The target is a response regulator from Methanoregulaceae, possibly a single domain of it. The site was a mostly helical surface, with a patch of phenylalanines beside a loop and a helix bearing several charged residues.

Target sequence: MALILIVEDNETIADSLSFFVKNFARYNTLVANSAEVAYDTLRKGVIPDLIILDIRLPGMDGIDFLSKIHRDTRLKKIKVIIHSSLPVDKVREDLEKRNIFIHHILEKPSSPGDLIATIQEALKENRKE

Starting nanobody: QVQLQESGGGLVQSGGSLRLSCAASRNISIFFEIGWYRQAPGNQRELVASIISNGFTNYVDSVKGRFTISRDIAENTVYLQMNSLNPEDTAVYYCKGIRFREGRAYQYWGKGTQVTVSS

Here is the predicted structure of the unmutated complex.
Amino acid sequence: MALILIVEDNETIADSLSFFVKNFARYNTLVANSAEVAYDTLRKGVIPDLIILDIRLPGMDGIDFLSKIHRDTRLKKIKVIIHSSLPVDKVREDLEKRNIFIHHILEKPSSPGDLIATIQEALKENRKE
Amino acid sequence: QVQLQESGGGLVQSGGSLRLSCAASRNISIFFEIGWYRQAPGNQRELVASIISNGFTNYVDSVKGRFTISRDIAENTVYLQMNSLNPEDTAVYYCKGIRFREGRAYQYWGKGTQVTVSS
């Protein structure tokens, strides 16, 4: 069963995402309410299959966090979905400046169905024809 | 073939109400989620409201308190009750269904219904 790390500082949003991922997608979840907590979790050896990441975080921002995991050979294989209040085009521009490519970007607010569909697509190495 | 059909659009005065219907050609229980999206000219299609299989509903902030999504399983129909309409609600409204089957997500779109709110 896949493990999904949710990095989100808004407690209400984090709880909603965790609820939907657990109860409708049937995955295990962890929540980190900051990029620092998320990175500490990874350093302690808790390696998720996928991260749902809010770019706009206090302290270490989400793009800084992505840069750190992208540089680490253990962590760069982790699938990432960006869940952002910024327009998709703006997020892609900011990532390109850092030479980072992320396939899956969901603009807030997203429906539970769209979230689950995106998680399944991001984990598509598990999909069979 | 699964099909969704919207109805109930039209012209309404500012402050008025309208109810949209999304009728499914099959039992709506096959859908994990049925939602309403809208698109004004020059804009991207945006989520308005959705209802998932267990009855949970979701709304974007701009419509909270004004719009209500509901479903009638016996009639295979999802409704969007729109109250306190204003000109910014003018758009083509689309019904979308999401079905999960064998690890895949299938999306079904209706053809849309025009809602025009006059001042």
């Amino acid at each position: 069963m896949a493990l999904i790390l949710i990095v989100e500082d808004n407690e209400t949003i984090a709880d909603s995402l965790s609820f939907f991922v657990k109860n409708f997608a049937r995955y295990n979840t962890l929540v980190a309410n900051s990029a620092e907590v998320a990175y500490d979790t990874l350093r302690k050896g808790v390696i998720p299959d996928l991260i749902i990441l809010d770019i706009r975080l206090p302290g270490m921002d989400g793009i800084d966090f992505l840069s750190k995991i992208h540089r680490d050979t253990r962590l760069k294989k982790i699938k990432v979905i960006i869940h952002s209040s910024l327009p998709v085009d703006k997020v892609r521009e900011d990532l390109e400046k850092r030479n980072i490519f992320i396939h899956h970007i969901l603009e807030k607010p997203s429906s539970p169905g769209d979230l689950i569909a995106t998680i399944q697509e991001a984990l598509k190495e598990n999909r069979k024809e | 073939q699964v099909q969704l059909q919207e109805s109930g659009g039209g012209l309404v005065q500012s402050g008025g109400s309208l109810r949209l219907s999304c009728a499914a050609s099959r039992n709506i229980s096959i859908f994990f989620e049925i939602g309403w999206y809208r698109q004004a000219p020059g804009n991207q299609r945006e989520l308005v409201a959705s209802i998932i299989s267990n009855g949970f509903t979701n709304y974007v902030d701009s419509v909270k308190g004004r719009f209500t999504i509901s479903r009638d399983i016996a009639e295979n129909t999802v409704y969007l009750q729109m109250n306190s309409l204003n000109p910014e609600d003018t758009a083509v409204y689309y019904c979308k269904g999401i079905r999960f089957r064998e690890g895949r997500a299938y999306q079904y779109w209706g053809k849309g219904t025009q809602v025009t709110v006059s001042s």

All structures and outcomes here were computed, and none was measured. Numbering is sequential along each chain, and residues belong to the nanobody unless labelled as the target's.

Initially, CDR2 lay against target Phe19, Phe24 and Pro112, while CDR3 followed the helix from target Gly113 to Gln120.

## Step 1: positions 56 and 101

Isoleucine in place of Phe56 and phenylalanine in place of Arg101 had essentially no predicted effect on binding. In CDR2, residue 56 traded contact with target Phe19 for target Phe24, plausibly an even hydrophobic exchange. Neither residue at 101 engaged the target steadily. The starting design stayed.

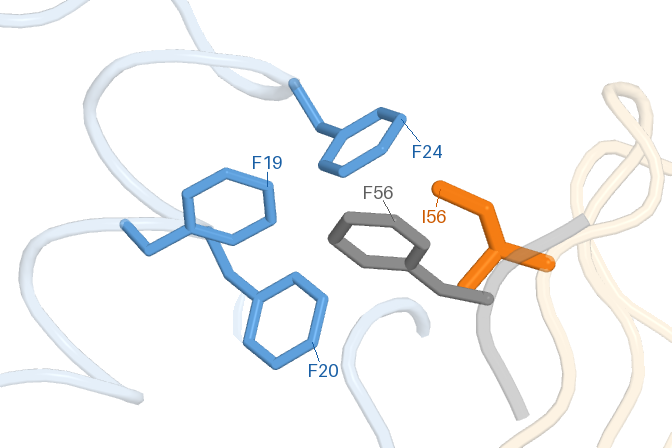
Isoleucine in place of Phe56, with the old side chain gray, the new one orange, and target Phe19, Phe20 and Phe24 blue. These views use one predicted model apiece and draw its polar contacts as dashes; the description keeps to bonds found in a majority of the models.

## Step 2: positions 58 and 105

With tyrosine in place of Asn58 and serine in place of Ala105, the modelled complex seemed more tightly bound. Tyrosine kept asparagine's contact with target Pro112 and also reached target Phe20, a good setting for an aromatic ring. Serine only grazed target Ala117, where alanine had packed, so tyrosine was the likelier contributor. Both mutations were kept.

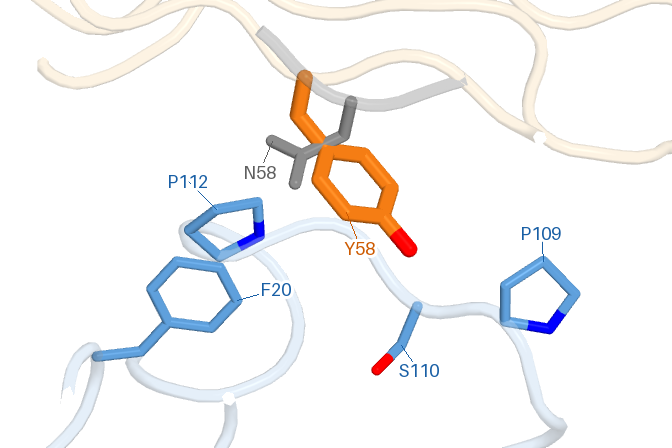
Tyrosine in place of Asn58, with target Phe20 and Pro112.

## Step 3: positions 54, 58, 98 and 104

When the binder took isoleucine in place of Asn54, lysine in place of Tyr58, tyrosine in place of Ile98 and tryptophan in place of Arg104, predicted affinity fell sharply. No reliable bound structure emerged. Asn54 and Arg104 had been peripheral, so likelier causes were losing the ring at 58 or crowding target Gly113 and Asp114, where Ile98 had sat.

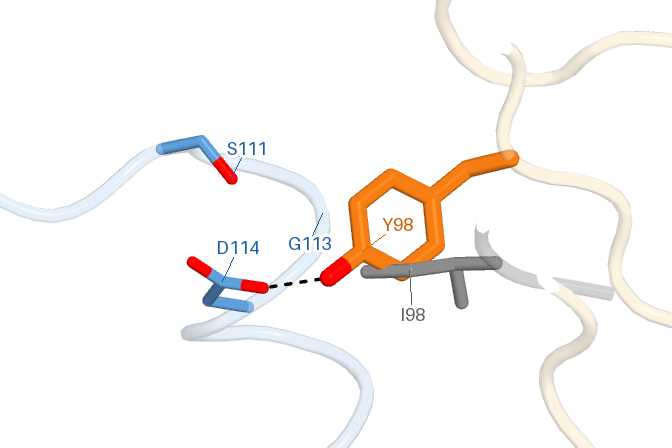
Tyrosine in place of Ile98, with target Ser111, Gly113 and Asp114.

## Step 4: positions 32 and 100

Tryptophan in place of both Phe32 and Phe100 was predicted to be strongly unfavorable. Phe32 in CDR1 had covered target Phe24, Gly113 and Ile116, and Phe100 in CDR3 had covered target Ile116, Ala117 and Gln120. The larger rings may not have fitted, though the complex was too uncertain to tell.

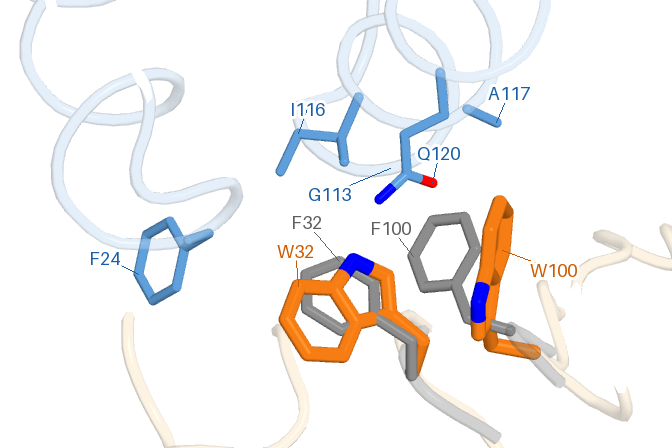
Tryptophan in place of Phe32 and Phe100, with target Phe24, Ile116 and Ala117.

## Step 5: positions 98 and 103

With lysine in place of Ile98 and tyrosine in place of Gly103, the modelled complex seemed more loosely bound. Lysine preserved the packing against target Gly113 and Asp114 and added a salt bridge to the latter, but residue 103 lost its backbone hydrogen bond to target Lys124. That loss, or partly burying a charge, may have outweighed the bridge.

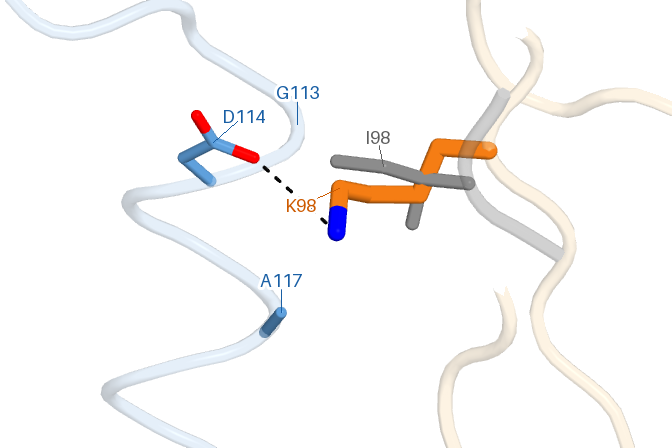
Lysine in place of Ile98, with target Gly113, Asp114 and Ala117.

## Step 6: positions 50, 54, 56 and 100

Putting arginine in place of Ser50, serine in place of Asn54, isoleucine in place of Phe56 and valine in place of Phe100 made predicted affinity fall steeply. The binder could not be placed reliably. Both lost rings had made broad contacts, and arginine may have crowded target Ser111 and Pro112, which Ser50 had merely brushed.

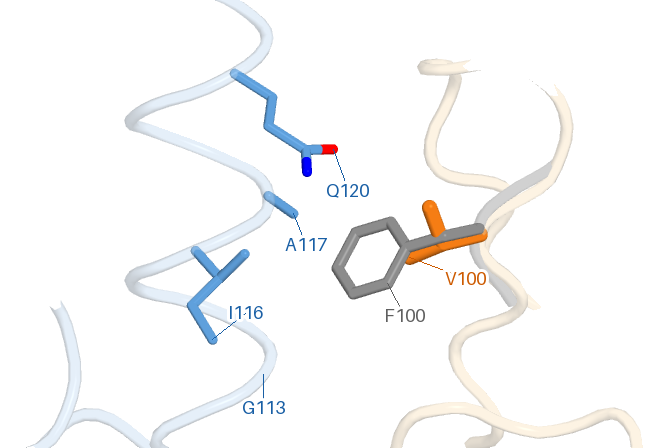
Valine in place of Phe100, overlaid on the earlier pose, with target Ile116, Ala117 and Gln120.

## Step 7: positions 52, 56, 96 and 104

Valine in place of Ile52, isoleucine in place of both Phe56 and Lys96, and serine in place of Arg104 were computed to be very unfavorable. There was no trustworthy pose to inspect. Removing Lys96's salt bridge to target Asp114 while shrinking two side chains on the phenylalanine patch could explain the result.

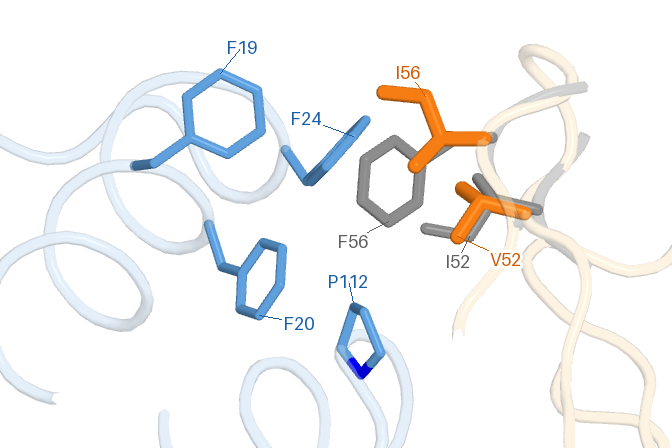
Isoleucine in place of Phe56 and valine in place of Ile52, overlaid on the earlier pose, with target Phe19, Phe20, Phe24 and Pro112.

## Step 8: positions 52 and 100

With leucine in place of both Ile52 and Phe100, the modelled complex seemed tighter. Leu52 retained the contacts with target Phe24 and Pro112, while residue 100's packing narrowed to target Ala117. Ser105 gained a hydrogen bond to target Glu121, but Phe32 left target Phe24 and Gly103 lost its bond to target Lys124. These contacts did not clearly explain the gain. This became the best design so far.

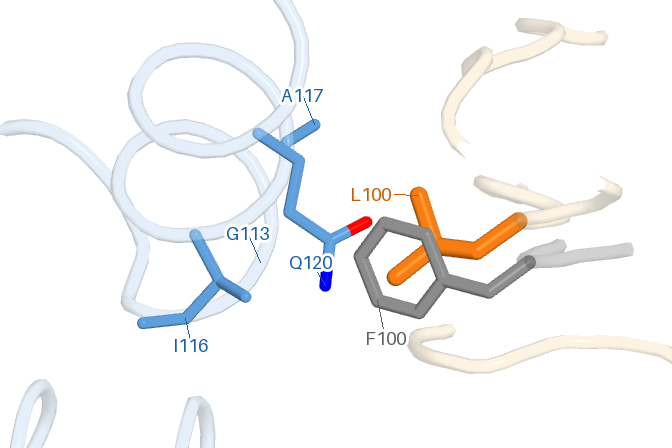
Leucine in place of Phe100, with target Ile116, Ala117 and Gln120.

## Step 9: positions 58 and 104

When the binder took asparagine in place of Tyr58 and proline in place of Arg104, predicted affinity fell. Asparagine held target Pro112 but lost target Phe20, supporting the value of a ring here. Proline gave up a faint contact with target Lys124, and Ser105's hydrogen bond also disappeared.

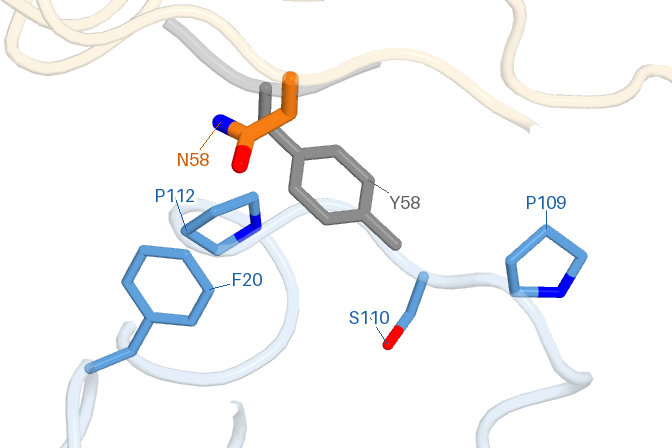
Asparagine in place of Tyr58, with target Phe20 and Pro112.

## Step 10: positions 100 and 103

Asparagine in place of Leu100 and glutamate in place of Gly103 were predicted to be highly unfavorable. Polar asparagine lost leucine's packing on target Ala117. Glu103 formed a salt bridge with target Arg127, but Glu33 now lay near target Asp114 and Arg104 near target Lys128, both probably repulsive pairings.

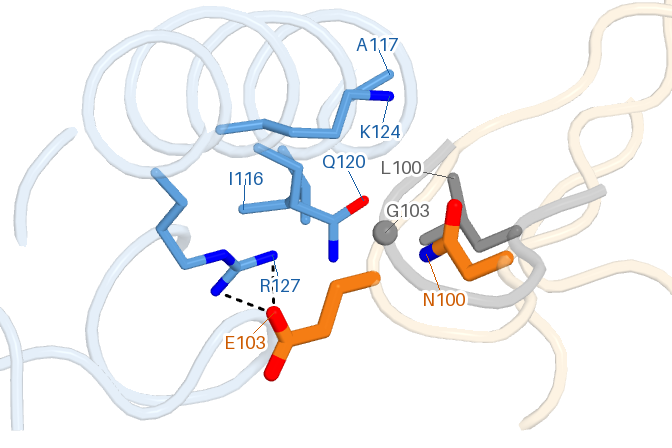
Glutamate in place of Gly103 and asparagine in place of Leu100, with target Ala117, Gln120 and Arg127.

## Step 11: positions 98, 100, 102 and 103

With glutamine in place of Ile98 and Leu100, and tyrosine in place of Glu102 and Gly103, the modelled complex seemed much looser. Gln98 replaced packing on target Asp114 with a hydrogen bond, Gln100 only skimmed the helix, and residue 102 lost its backbone bond to target Lys124. Polar side chains seemed poor substitutes for hydrophobic ones here.

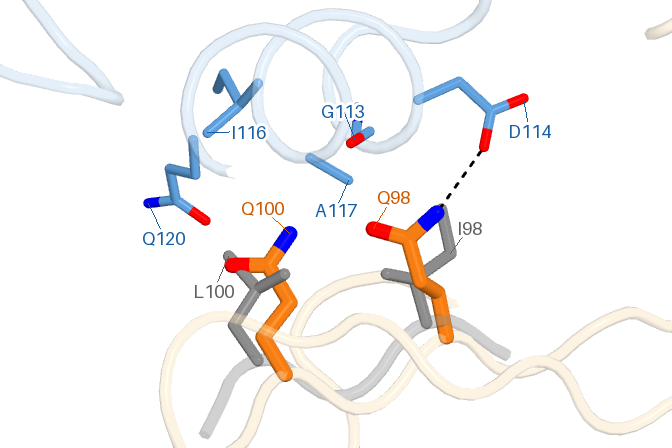
Glutamine in place of Ile98 and Leu100, with target Gly113, Asp114 and Ala117.

## Step 12: positions 53, 101, 104 and 107

Putting asparagine in place of Ser53, glycine in place of Arg101, proline in place of Arg104 and arginine in place of Gln107 raised predicted affinity. Where glutamine had grazed target Asp114, the longer, positive arginine bridged target Asp114 and Glu121. Gly101 gained a backbone hydrogen bond to target Lys124, perhaps because glycine and proline reshaped CDR3. Residue 53 still made no lasting contact. All four mutations were carried forward.

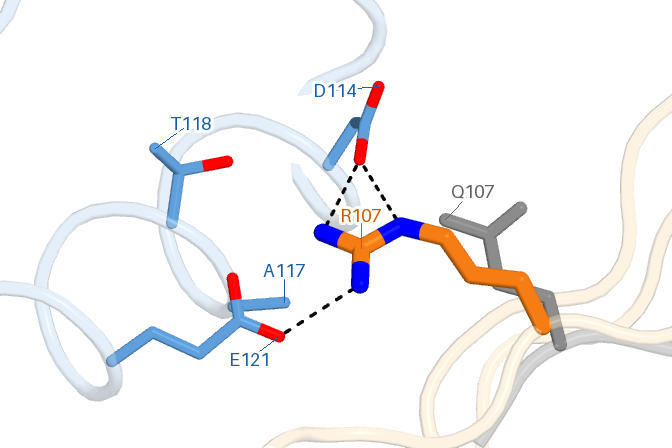
Arginine in place of Gln107, with target Asp114 and Glu121.

## Step 13: positions 56 and 101

Valine in place of Phe56 and glutamate in place of Gly101 were computed to be strongly unfavorable. The ring had spanned target Phe19, Phe20 and Phe24, whereas short valine reached only the last. Residue 101 also lost its backbone bond, so either mutation could have been responsible.

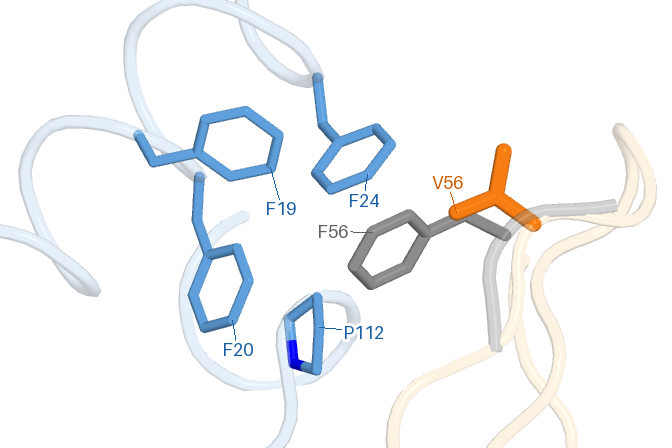
Valine in place of Phe56, with target Phe19, Phe20 and Phe24.

## Step 14: positions 56 and 103

With methionine in place of Phe56 and serine in place of Gly103, the modelled complex seemed looser. Methionine kept target Phe20 and Phe24 but missed target Phe19, suggesting that a flexible chain covered the patch less well than a ring. Residue 103 touched the target only lightly either way.

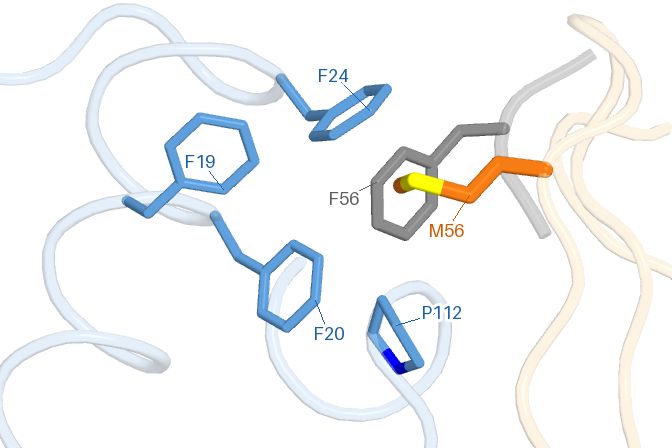
Methionine in place of Phe56, with target Phe19, Phe20 and Phe24.

## Step 15: positions 58, 98, 100 and 107

When the binder took phenylalanine in place of Tyr58, Ile98 and Leu100, and aspartate in place of Arg107, predicted affinity fell sharply. No dependable complex emerged. Aspartate would be expected to repel target Asp114 and Glu121, arginine's former partners, and a ring at 98 may have been too bulky. The effect of losing Tyr58's hydroxyl could not be separated out.

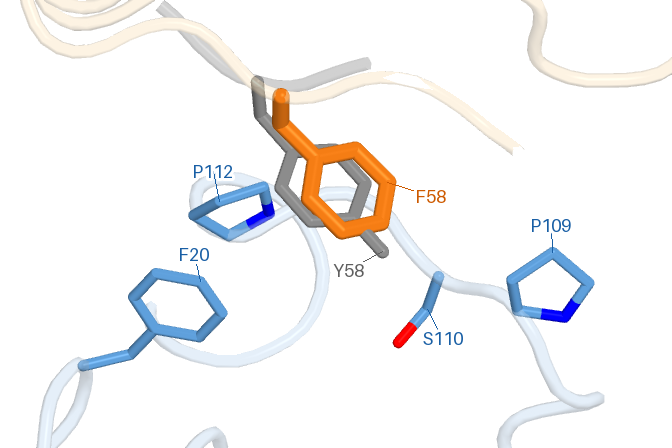
Phenylalanine in place of Tyr58, with target Phe20 and Pro112.

## What the predictions favored

The overall best design came from step 12 and was predicted to bind far better than the start. It carried Leu52, Asn53, Tyr58, Leu100, Gly101, Pro104, Ser105 and Arg107.

Final sequence: QVQLQESGGGLVQSGGSLRLSCAASRNISIFFEIGWYRQAPGNQRELVASILNNGFTYYVDSVKGRFTISRDIAENTVYLQMNSLNPEDTAVYYCKGIRLGEGPSYRYWGKGTQVTVSS

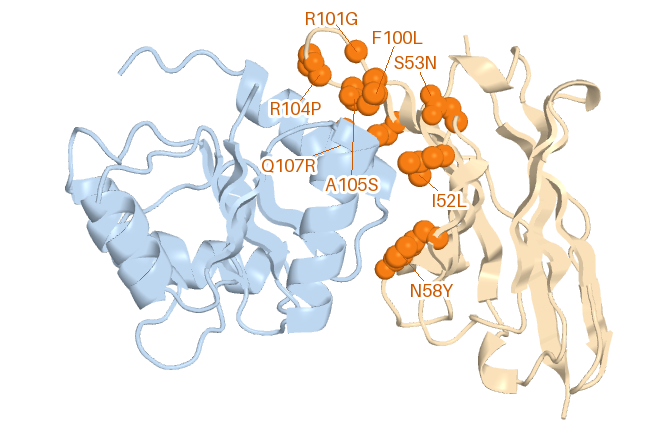
The final complex, with the target pale blue, the binder pale orange and the mutated side chains as orange spheres.

Every step combined mutations, so individual preferences are inferences. Against the target's phenylalanine patch and Pro112, the predictions favored leucine at 52 and aromatic rings at 56 and 58, although isoleucine at 56 was tolerated before Tyr58 arrived. Along target Gly113 to Ala117, they favored Phe32 and medium-sized aliphatic side chains at 98 and 100.

Around that packing, they favored Glu33 hydrogen bonding to target Ser111, Lys96 pairing with target Asp114, Arg107 bridging target Asp114 and Glu121, and a CDR3 backbone able to bond with target Glu121 and Lys124. They disfavored combinations that put rings or polar residues at 98, polar residues at 100 or tryptophans at 32 and 100, that replaced the glycines at 101 or 103, or that removed the positive charge at 96 or 107.